Scientist: The target is a serine/threonine protein kinase from Streptomyces.

Target sequence: MRKSILAAAFAVTATAALTAPAGAVAPSSPVSAHVTPSVSAAARPSGTVPLSFSFIYRLDSSEWTQNAGRTSLTLNSCTSGSGRPFVVTLWEDGWTGDTNHGARTLTCKRGSSAVWKAPNKGDYYLSFTKGDDGDKIAGTASRTTP

Starting minibinder: VSSYITIKVRLIAESGKVYIGKAFYNEKKDIAFLNIYRSGDTPYEAVPAPIKNLKKDLFKNFSKLLKKMYGENVKEFEIIRIEQ

A model of the two together, with the target as the first chain:
Amino acid sequence: MRKSILAAAFAVTATAALTAPAGAVAPSSPVSAHVTPSVSAAARPSGTVPLSFSFIYRLDSSEWTQNAGRTSLTLNSCTSGSGRPFVVTLWEDGWTGDTNHGARTLTCKRGSSAVWKAPNKGDYYLSFTKGDDGDKIAGTASRTTP
Amino acid sequence: VSSYITIKVRLIAESGKVYIGKAFYNEKKDIAFLNIYRSGDTPYEAVPAPIKNLKKDLFKNFSKLLKKMYGENVKEFEIIRIEQ
């Protein structure tokens, strides 16, 4: 039995109440290493969220809401049978279609990173891709958002 | 060149929880890579699944994956978007 969930109405309300204050508490934004002595009063806290990934061809992350600004992903660990690089793309979710904010190639090793400038406050996700060659890439990363 | 089709699904568990699934489907190979998540999830795994009958096999394999990852039974399943 199929229920056509008029997704537009549904997508908004129920899941928004699931703001995850417990697990994803982003206290103050990290101190800017450059010149800012303290950021406790400056802006909304930036979020650094640990994540893990495992895929052969493609994987999309869950979505998150963020402000416009610098968005980054840094690998903390990575394993690959071939050692080949993979691509991470930042996507913005949209009701008329999703917007590609750029692909970044990562080496499968700790410290490899990608940076984007998110132009809007909105909902975003990451897409991990590589050639469909049967090799599995797996690892952990930190996602930092403004 | 064969292309993957991106398919977004919604699953509602018997518990009432809502999950999003993504499938990256290759028509030539009768295979898709599937992942399921909820808002705020951070472990991500895409698993291969055989897909010969698209709608039936997506339902079957997503139901198995939902049970494996979250211990939940599917109450409602809907394909909400298909992209080339």
């Amino acid at each position: 039995m199929r229920k056509s969930i008029l997704a537009a109405a549904f997508a908004v309300t129920a899941t928004a109440a699931l703001t995850a204050p417990a697990g994803a508490v982003a206290p103050s934004s990290p101190v800017s290493a450059h010149v800012t002595p303290s950021v406790s009063a400056a802006a909304r806290p930036s979020g650094t969220v640990p994540l893990s990934f495992s895929f052969i061809y493609r994987l999309d992350s869950s979505e998150w809401t963020q402000n416009a600004g610098r968005t980054s992903l840094t690998l903390n660990s990575c394993t690959s049978g071939s050692g080949r690089p993979f691509v991470v793309t930042l996507w913005e979710d949209g009701w008329t279609g999703d917007t590609n904010h750029g692909a970044r190639t990562l080496t499968c090793k700790r410290g490899s990173s990608a940076v984007w400038k998110a132009p809007n406050k909105g909902d975003y996700y990451l897409s991990f891709t590589k050639g469909d060659d049967g090799d599995k890439i797996a690892g952990t990363a930190s996602r930092t958002t403004p | 060149v064969s292309s993957y089709i991106t398919i977004k699904v919604r699953l509602i568990a018997e518990s009432g929880k809502v999950y999003i699934g993504k499938a990256f489907y290759n028509e030539k190979k009768d295979i898709a890579f599937l992942n399921i998540y909820r808002s705020g999830d951070t472990p991500y795994e895409a698993v291969p699944a055989p897909i010969k009958n698209l709608k039936k096999d997506l339902f079957k394999n997503f139901s198995k994956l939902l049970k494996k990852m979250y211990g939940e039974n599917v109450k409602e399943f809907e394909i909400i978007r298909i992209e080339q």

All structures and binding changes here are computed predictions, unconfirmed by measurement.

The first trial changes the binder by F24L/E78F. F24 rests against target Y57, R58, L59 and D60, while E78 has no steady contact. What happens?

Colleague: The pair is predicted to be strongly deleterious, with no reliable pose. Leucine may cover that stretch less well than a flat ring, though E78F could contribute.

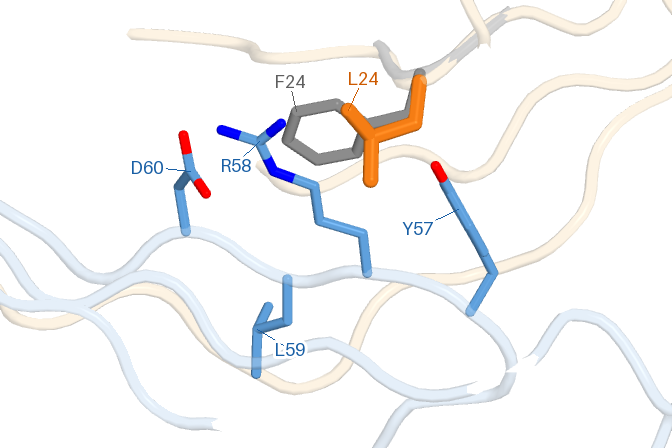
F24L beside target Y57 to D60, with the old side chain gray, the new one orange and target residues blue. Dashes in these pictures mark polar contacts in a single prediction; some don't hold up in repeat predictions, and the text doesn't count them.

Scientist: What about F24E/E78V, at the same positions?

Colleague: This too is predicted to be strongly deleterious, and no pose is convincing. Glutamate removes the ring and may put negative charge near target D60. The starting design remains the parent.

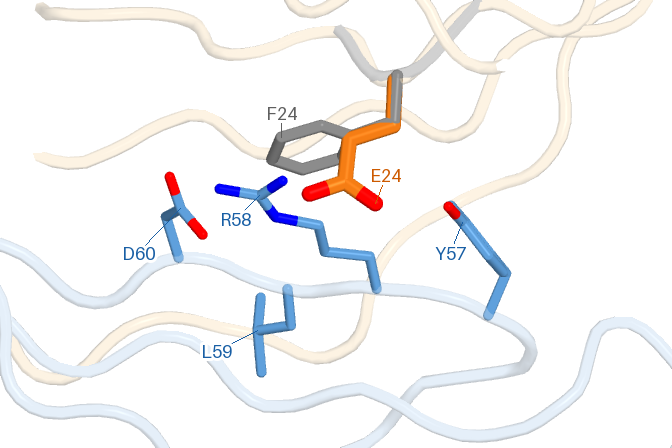
F24E with target Y57, R58, L59 and D60.

Scientist: Next is Y44T/E45L, in the binder's fourth strand. Y44 touches target L51, L59, S61 and S62, and its backbone pairs with S52 and S54. E45 leans on target S54.

Colleague: The predicted effect is deleterious. L45 still touches target S54, but T44 keeps only its backbone bond to that residue. The pose shifts and binder T42 loses its hydrogen bonds, suggesting that the tyrosine helps hold the strands together.

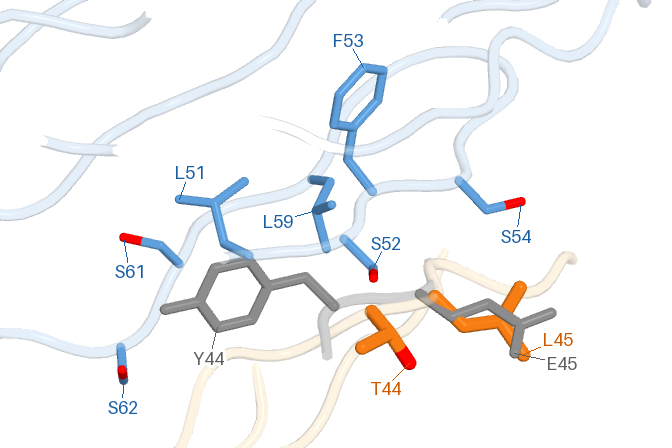
Y44T/E45L with target L51 to S54, L59, S61 and S62.

Scientist: And F33W/T42Y? F33, in the third strand, contacts target I56 and Y57. Loop residue T42 touches target L51 and bonds to the backbone of P50 and S52.

Colleague: They are predicted to be deleterious. W33 reaches target D132 and Y42 reaches V49, but the P50 bond goes, as does binder K29's salt bridge to D132. The added bulk may force the accompanying shift in pose.

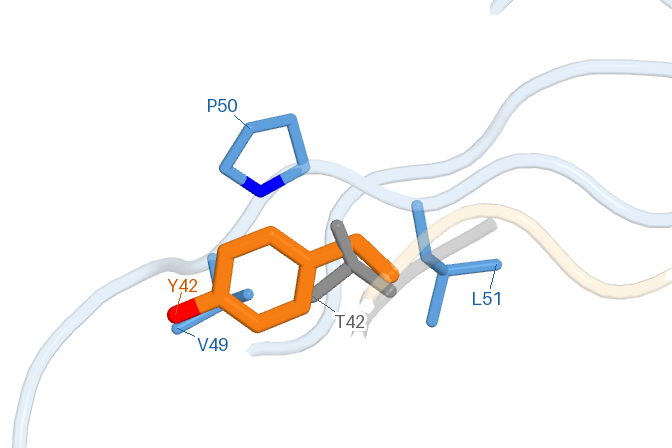
T42Y with target V49, P50 and L51.

Scientist: How does N26R/F33L fare? N26 has no regular partner, and F33 sits against target I56 and Y57.

Colleague: It comes out strongly deleterious in the prediction. R26 forms a salt bridge with target D132 and L33 keeps both neighbors, but the binder shifts, and its Y4 and K29 lose their bonds to D132. Arginine may simply displace existing partners, or leucine may support the pose poorly.

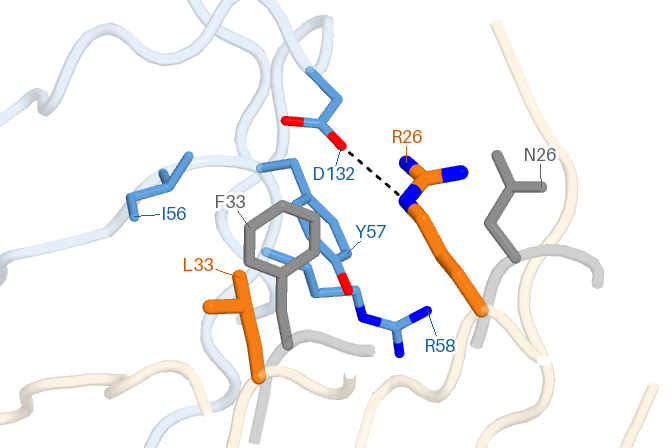
N26R/F33L with target I56, Y57, R58 and D132.

Scientist: Then R10E/Y37R. R10 makes no lasting contact, while Y37 lies against target S61 and S62.

Colleague: A strongly deleterious effect is predicted, without a trustworthy pose. A flexible arginine may replace the ring poorly against those serines, but the charge reversal at binder position 10 could also matter.

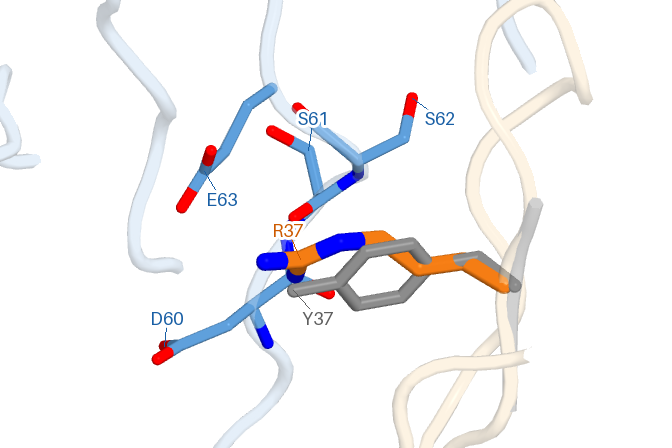
Y37R with target D60, S61, S62 and E63.

Scientist: What of F24W/F33Y? These binder rings together cover target I56 through D60.

Colleague: The pair is predicted to be beneficial and becomes the parent. W24 keeps all four neighbors, while Y33 keeps its two and adds a hydrogen bond to target D132. A broader ring and a well-placed hydroxyl plausibly outweigh two bonds lost elsewhere, though neither change is isolated.

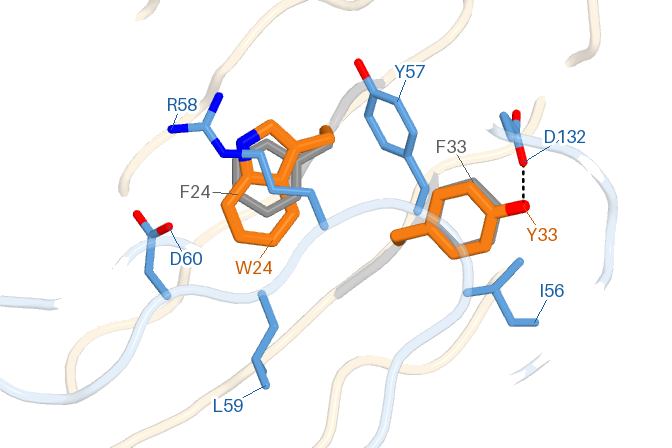
F24W/F33Y with target I56 to D60 and D132.

Scientist: E27K/K55E reverses charges in a binder loop and helix. Neither residue steadily touches the target.

Colleague: The prediction is neutral. The replacements find no partners either, which probably explains it, and the parent stays.

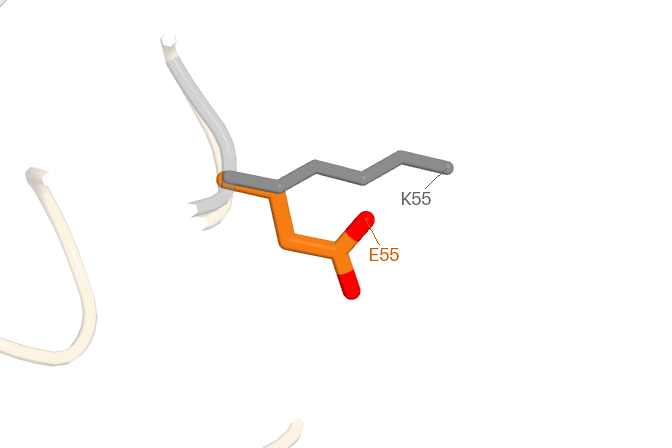
K55E, with no target residue near enough to draw.

Scientist: And T6E/E14D? T6, in the first strand, only grazes target R58, and loop residue E14 has no stable contact.

Colleague: These are predicted to be neutral and are not kept. In a shifted pose, E6 forms a salt bridge with target R58 but also approaches D60, so attraction and repulsion may cancel. D14 gains nothing.

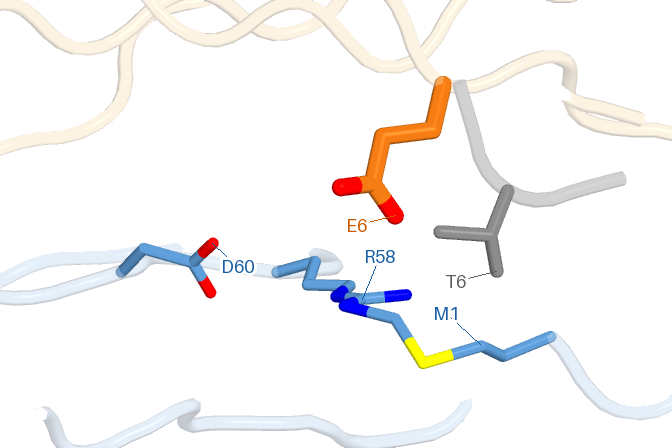
T6E with target M1, R58 and D60.

Scientist: Next comes E14N/A46D. E14 is free of the target, while A46 touches target L59 and pairs its backbone with S54.

Colleague: That is predicted to be strongly deleterious. N14 stays free, but D46 loses both contacts and merely brushes target I56. A larger, charged side chain probably cannot fit beside the leucine, disrupting the strand pairing.

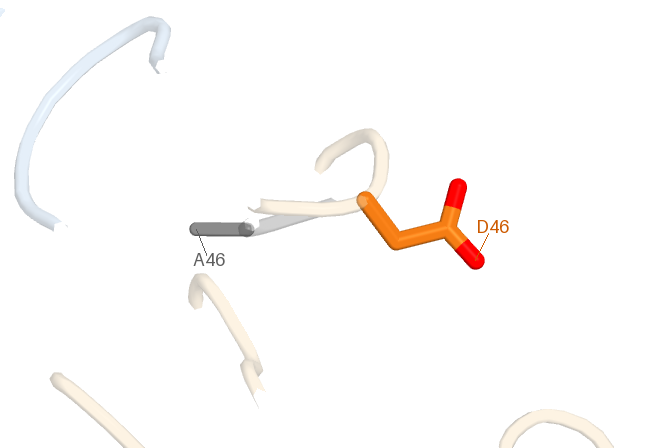
A46D, with no target residue close enough to show.

Scientist: What about E14I/Y33W? E14 has no partner, and Y33 contacts target I56, Y57 and D132, hydrogen bonding to the last.

Colleague: The change is predicted to be deleterious. The pose moves, yet W33 keeps all those interactions and I14 makes none, so the contacts do not explain the result.

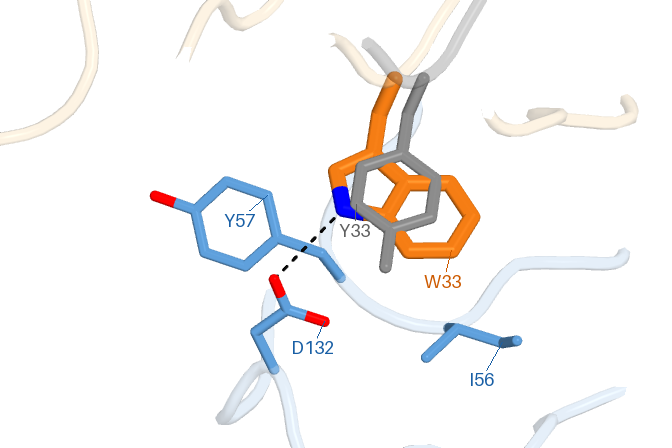
Y33W with target I56, Y57 and D132.

Scientist: Now W24Y/Y44A. W24 spans target Y57 to D60. Y44 pairs with the target strand, touches L51, L59, S61 and S62, and hydrogen bonds to S62.

Colleague: Together they are predicted to be strongly deleterious. Y24 gains hydrogen bonds to target D60 but loses L59. A44 keeps the backbone pairing and target L59, but loses L51, S61 and S62. Pairing alone seems insufficient without broad ring coverage.

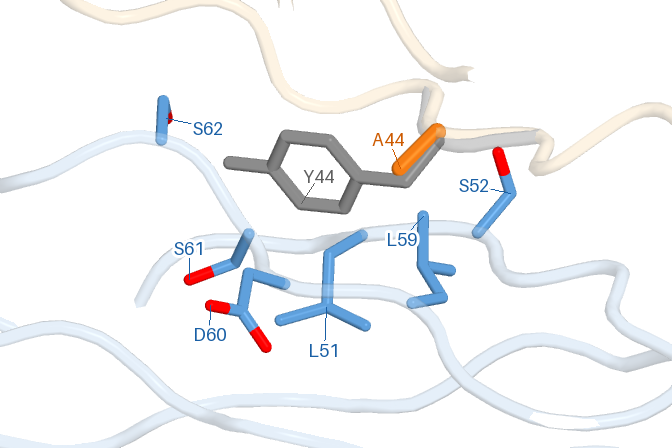
Y44A with target L51, S52 and L59 to S62.

Scientist: And E76F/E78W, in the fifth strand, where neither glutamate has a steady contact?

Colleague: The predicted result is neutral, so the parent stands. F76 touches target T13, and W78 touches A9 and F10. These contacts lie outside the main site and apparently add little.

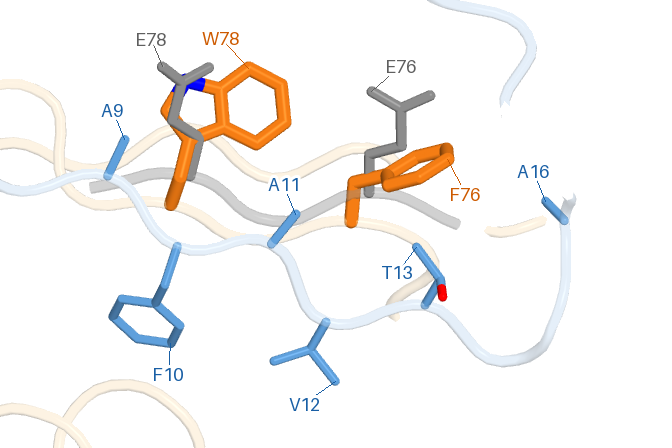
E76F/E78W with target A9 to T13 and A16.

Scientist: How about Y33L/Y44S? Y33 meets target I56, Y57 and D132, while Y44 covers L51, L59, S61 and S62.

Colleague: They are predicted to be strongly deleterious, and no dependable pose emerges. Removing both rings probably strips support from two parts of the site at once.

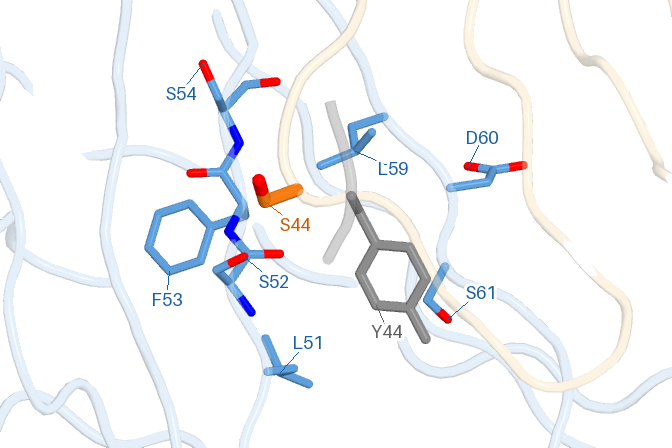
Y44S with target L51 to S54 and L59 to S61.

Scientist: Then K29R/E76R. Loop residue K29 forms a salt bridge with target D132, and E76 has no regular partner.

Colleague: This is predicted to be neutral and is not carried forward. R29 preserves the bridge despite a shifted pose, and R76 stays unengaged. Either positive side chain seems adequate at binder position 29.

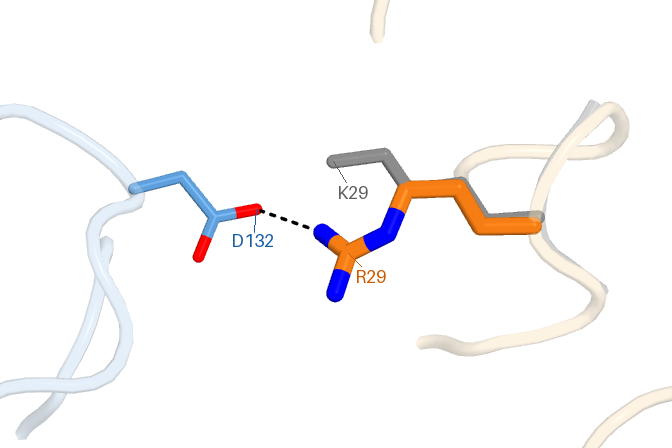
K29R with target D132.

Scientist: What about K22H/Y33I? K22 forms a salt bridge with target D60, and Y33 contacts I56, Y57 and D132.

Colleague: The prediction is strongly deleterious, with the binder's placement uncertain. Histidine is shorter than lysine and mostly uncharged, while isoleucine lacks both ring and hydroxyl. Either loss could be responsible.

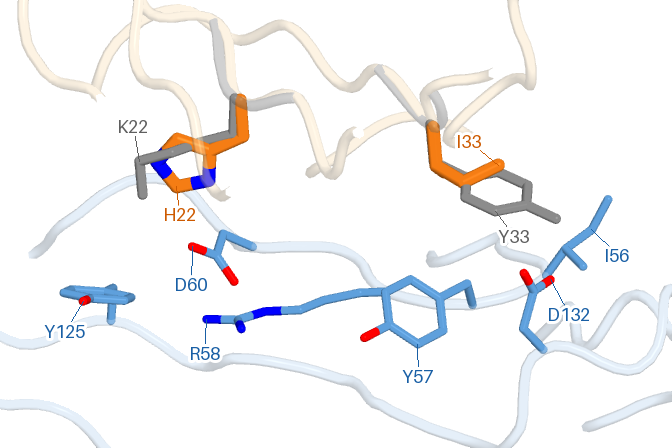
K22H/Y33I with target I56, Y57, R58, D60, Y125 and D132.

Scientist: And P43K/A46S, in the fourth strand? P43 just skims target S52, while A46 pairs with S54 and touches L59.

Colleague: The pair is predicted to be beneficial and is kept. K43 still only skims target S52. S46 retains alanine's contacts, touches target F55 and hydrogen bonds to the backbone of R58, though the pose shifts and contacts with L51 and S54 are lost elsewhere. Serine seems small enough to fit where aspartate does not, but replacing proline may also help the strand.

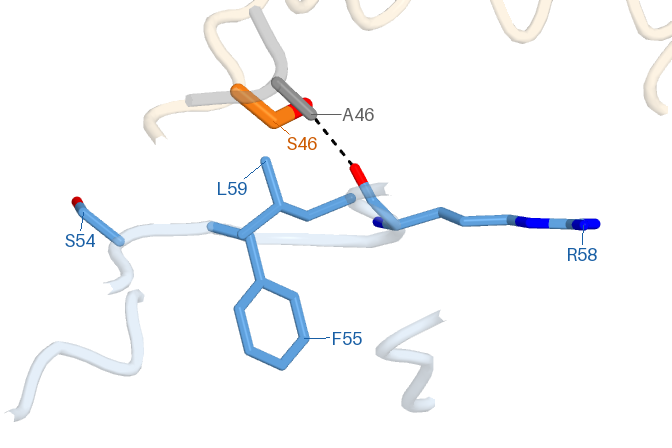
A46S with target S54, F55, R58 and L59.

Scientist: Which design is best overall?

Colleague: The one carrying F24W/F33Y/P43K/A46S. It is predicted to bind far better than the start, with a confidently modelled interface.

Final sequence: VSSYITIKVRLIAESGKVYIGKAWYNEKKDIAYLNIYRSGDTKYESVPAPIKNLKKDLFKNFSKLLKKMYGENVKEFEIIRIEQ

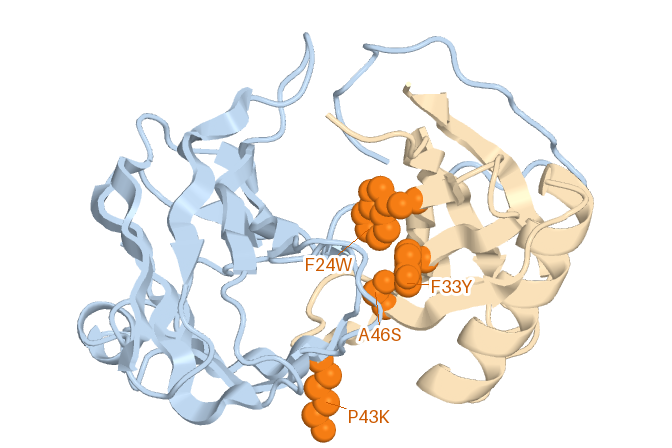
The final complex, with the target pale blue, the binder pale orange and changed side chains as orange spheres.

Scientist: So what does this target want from a binder?

Colleague: The predictions favor a strand whose backbone, at binder positions 42, 44 and 46, pairs with target S52 and S54. They favor a small residue at 46, preferably serine, and aromatic rings around it: binder W24 over target Y57 to D60, Y33 between I56, Y57 and D132, and Y44 and Y37 against S61 and S62. Binder K22 supplies a positive charge for target D60, and Y4 another hydrogen bond to D132.

Since the changes come in pairs, individual preferences are inferences. Still, the predictions argue against non-aromatic residues at binder positions 24, 33, 37 and 44, tryptophan at 33, and aspartate at 46. Extra peripheral contacts, or a salt bridge beside a like charge, bring no predicted gain.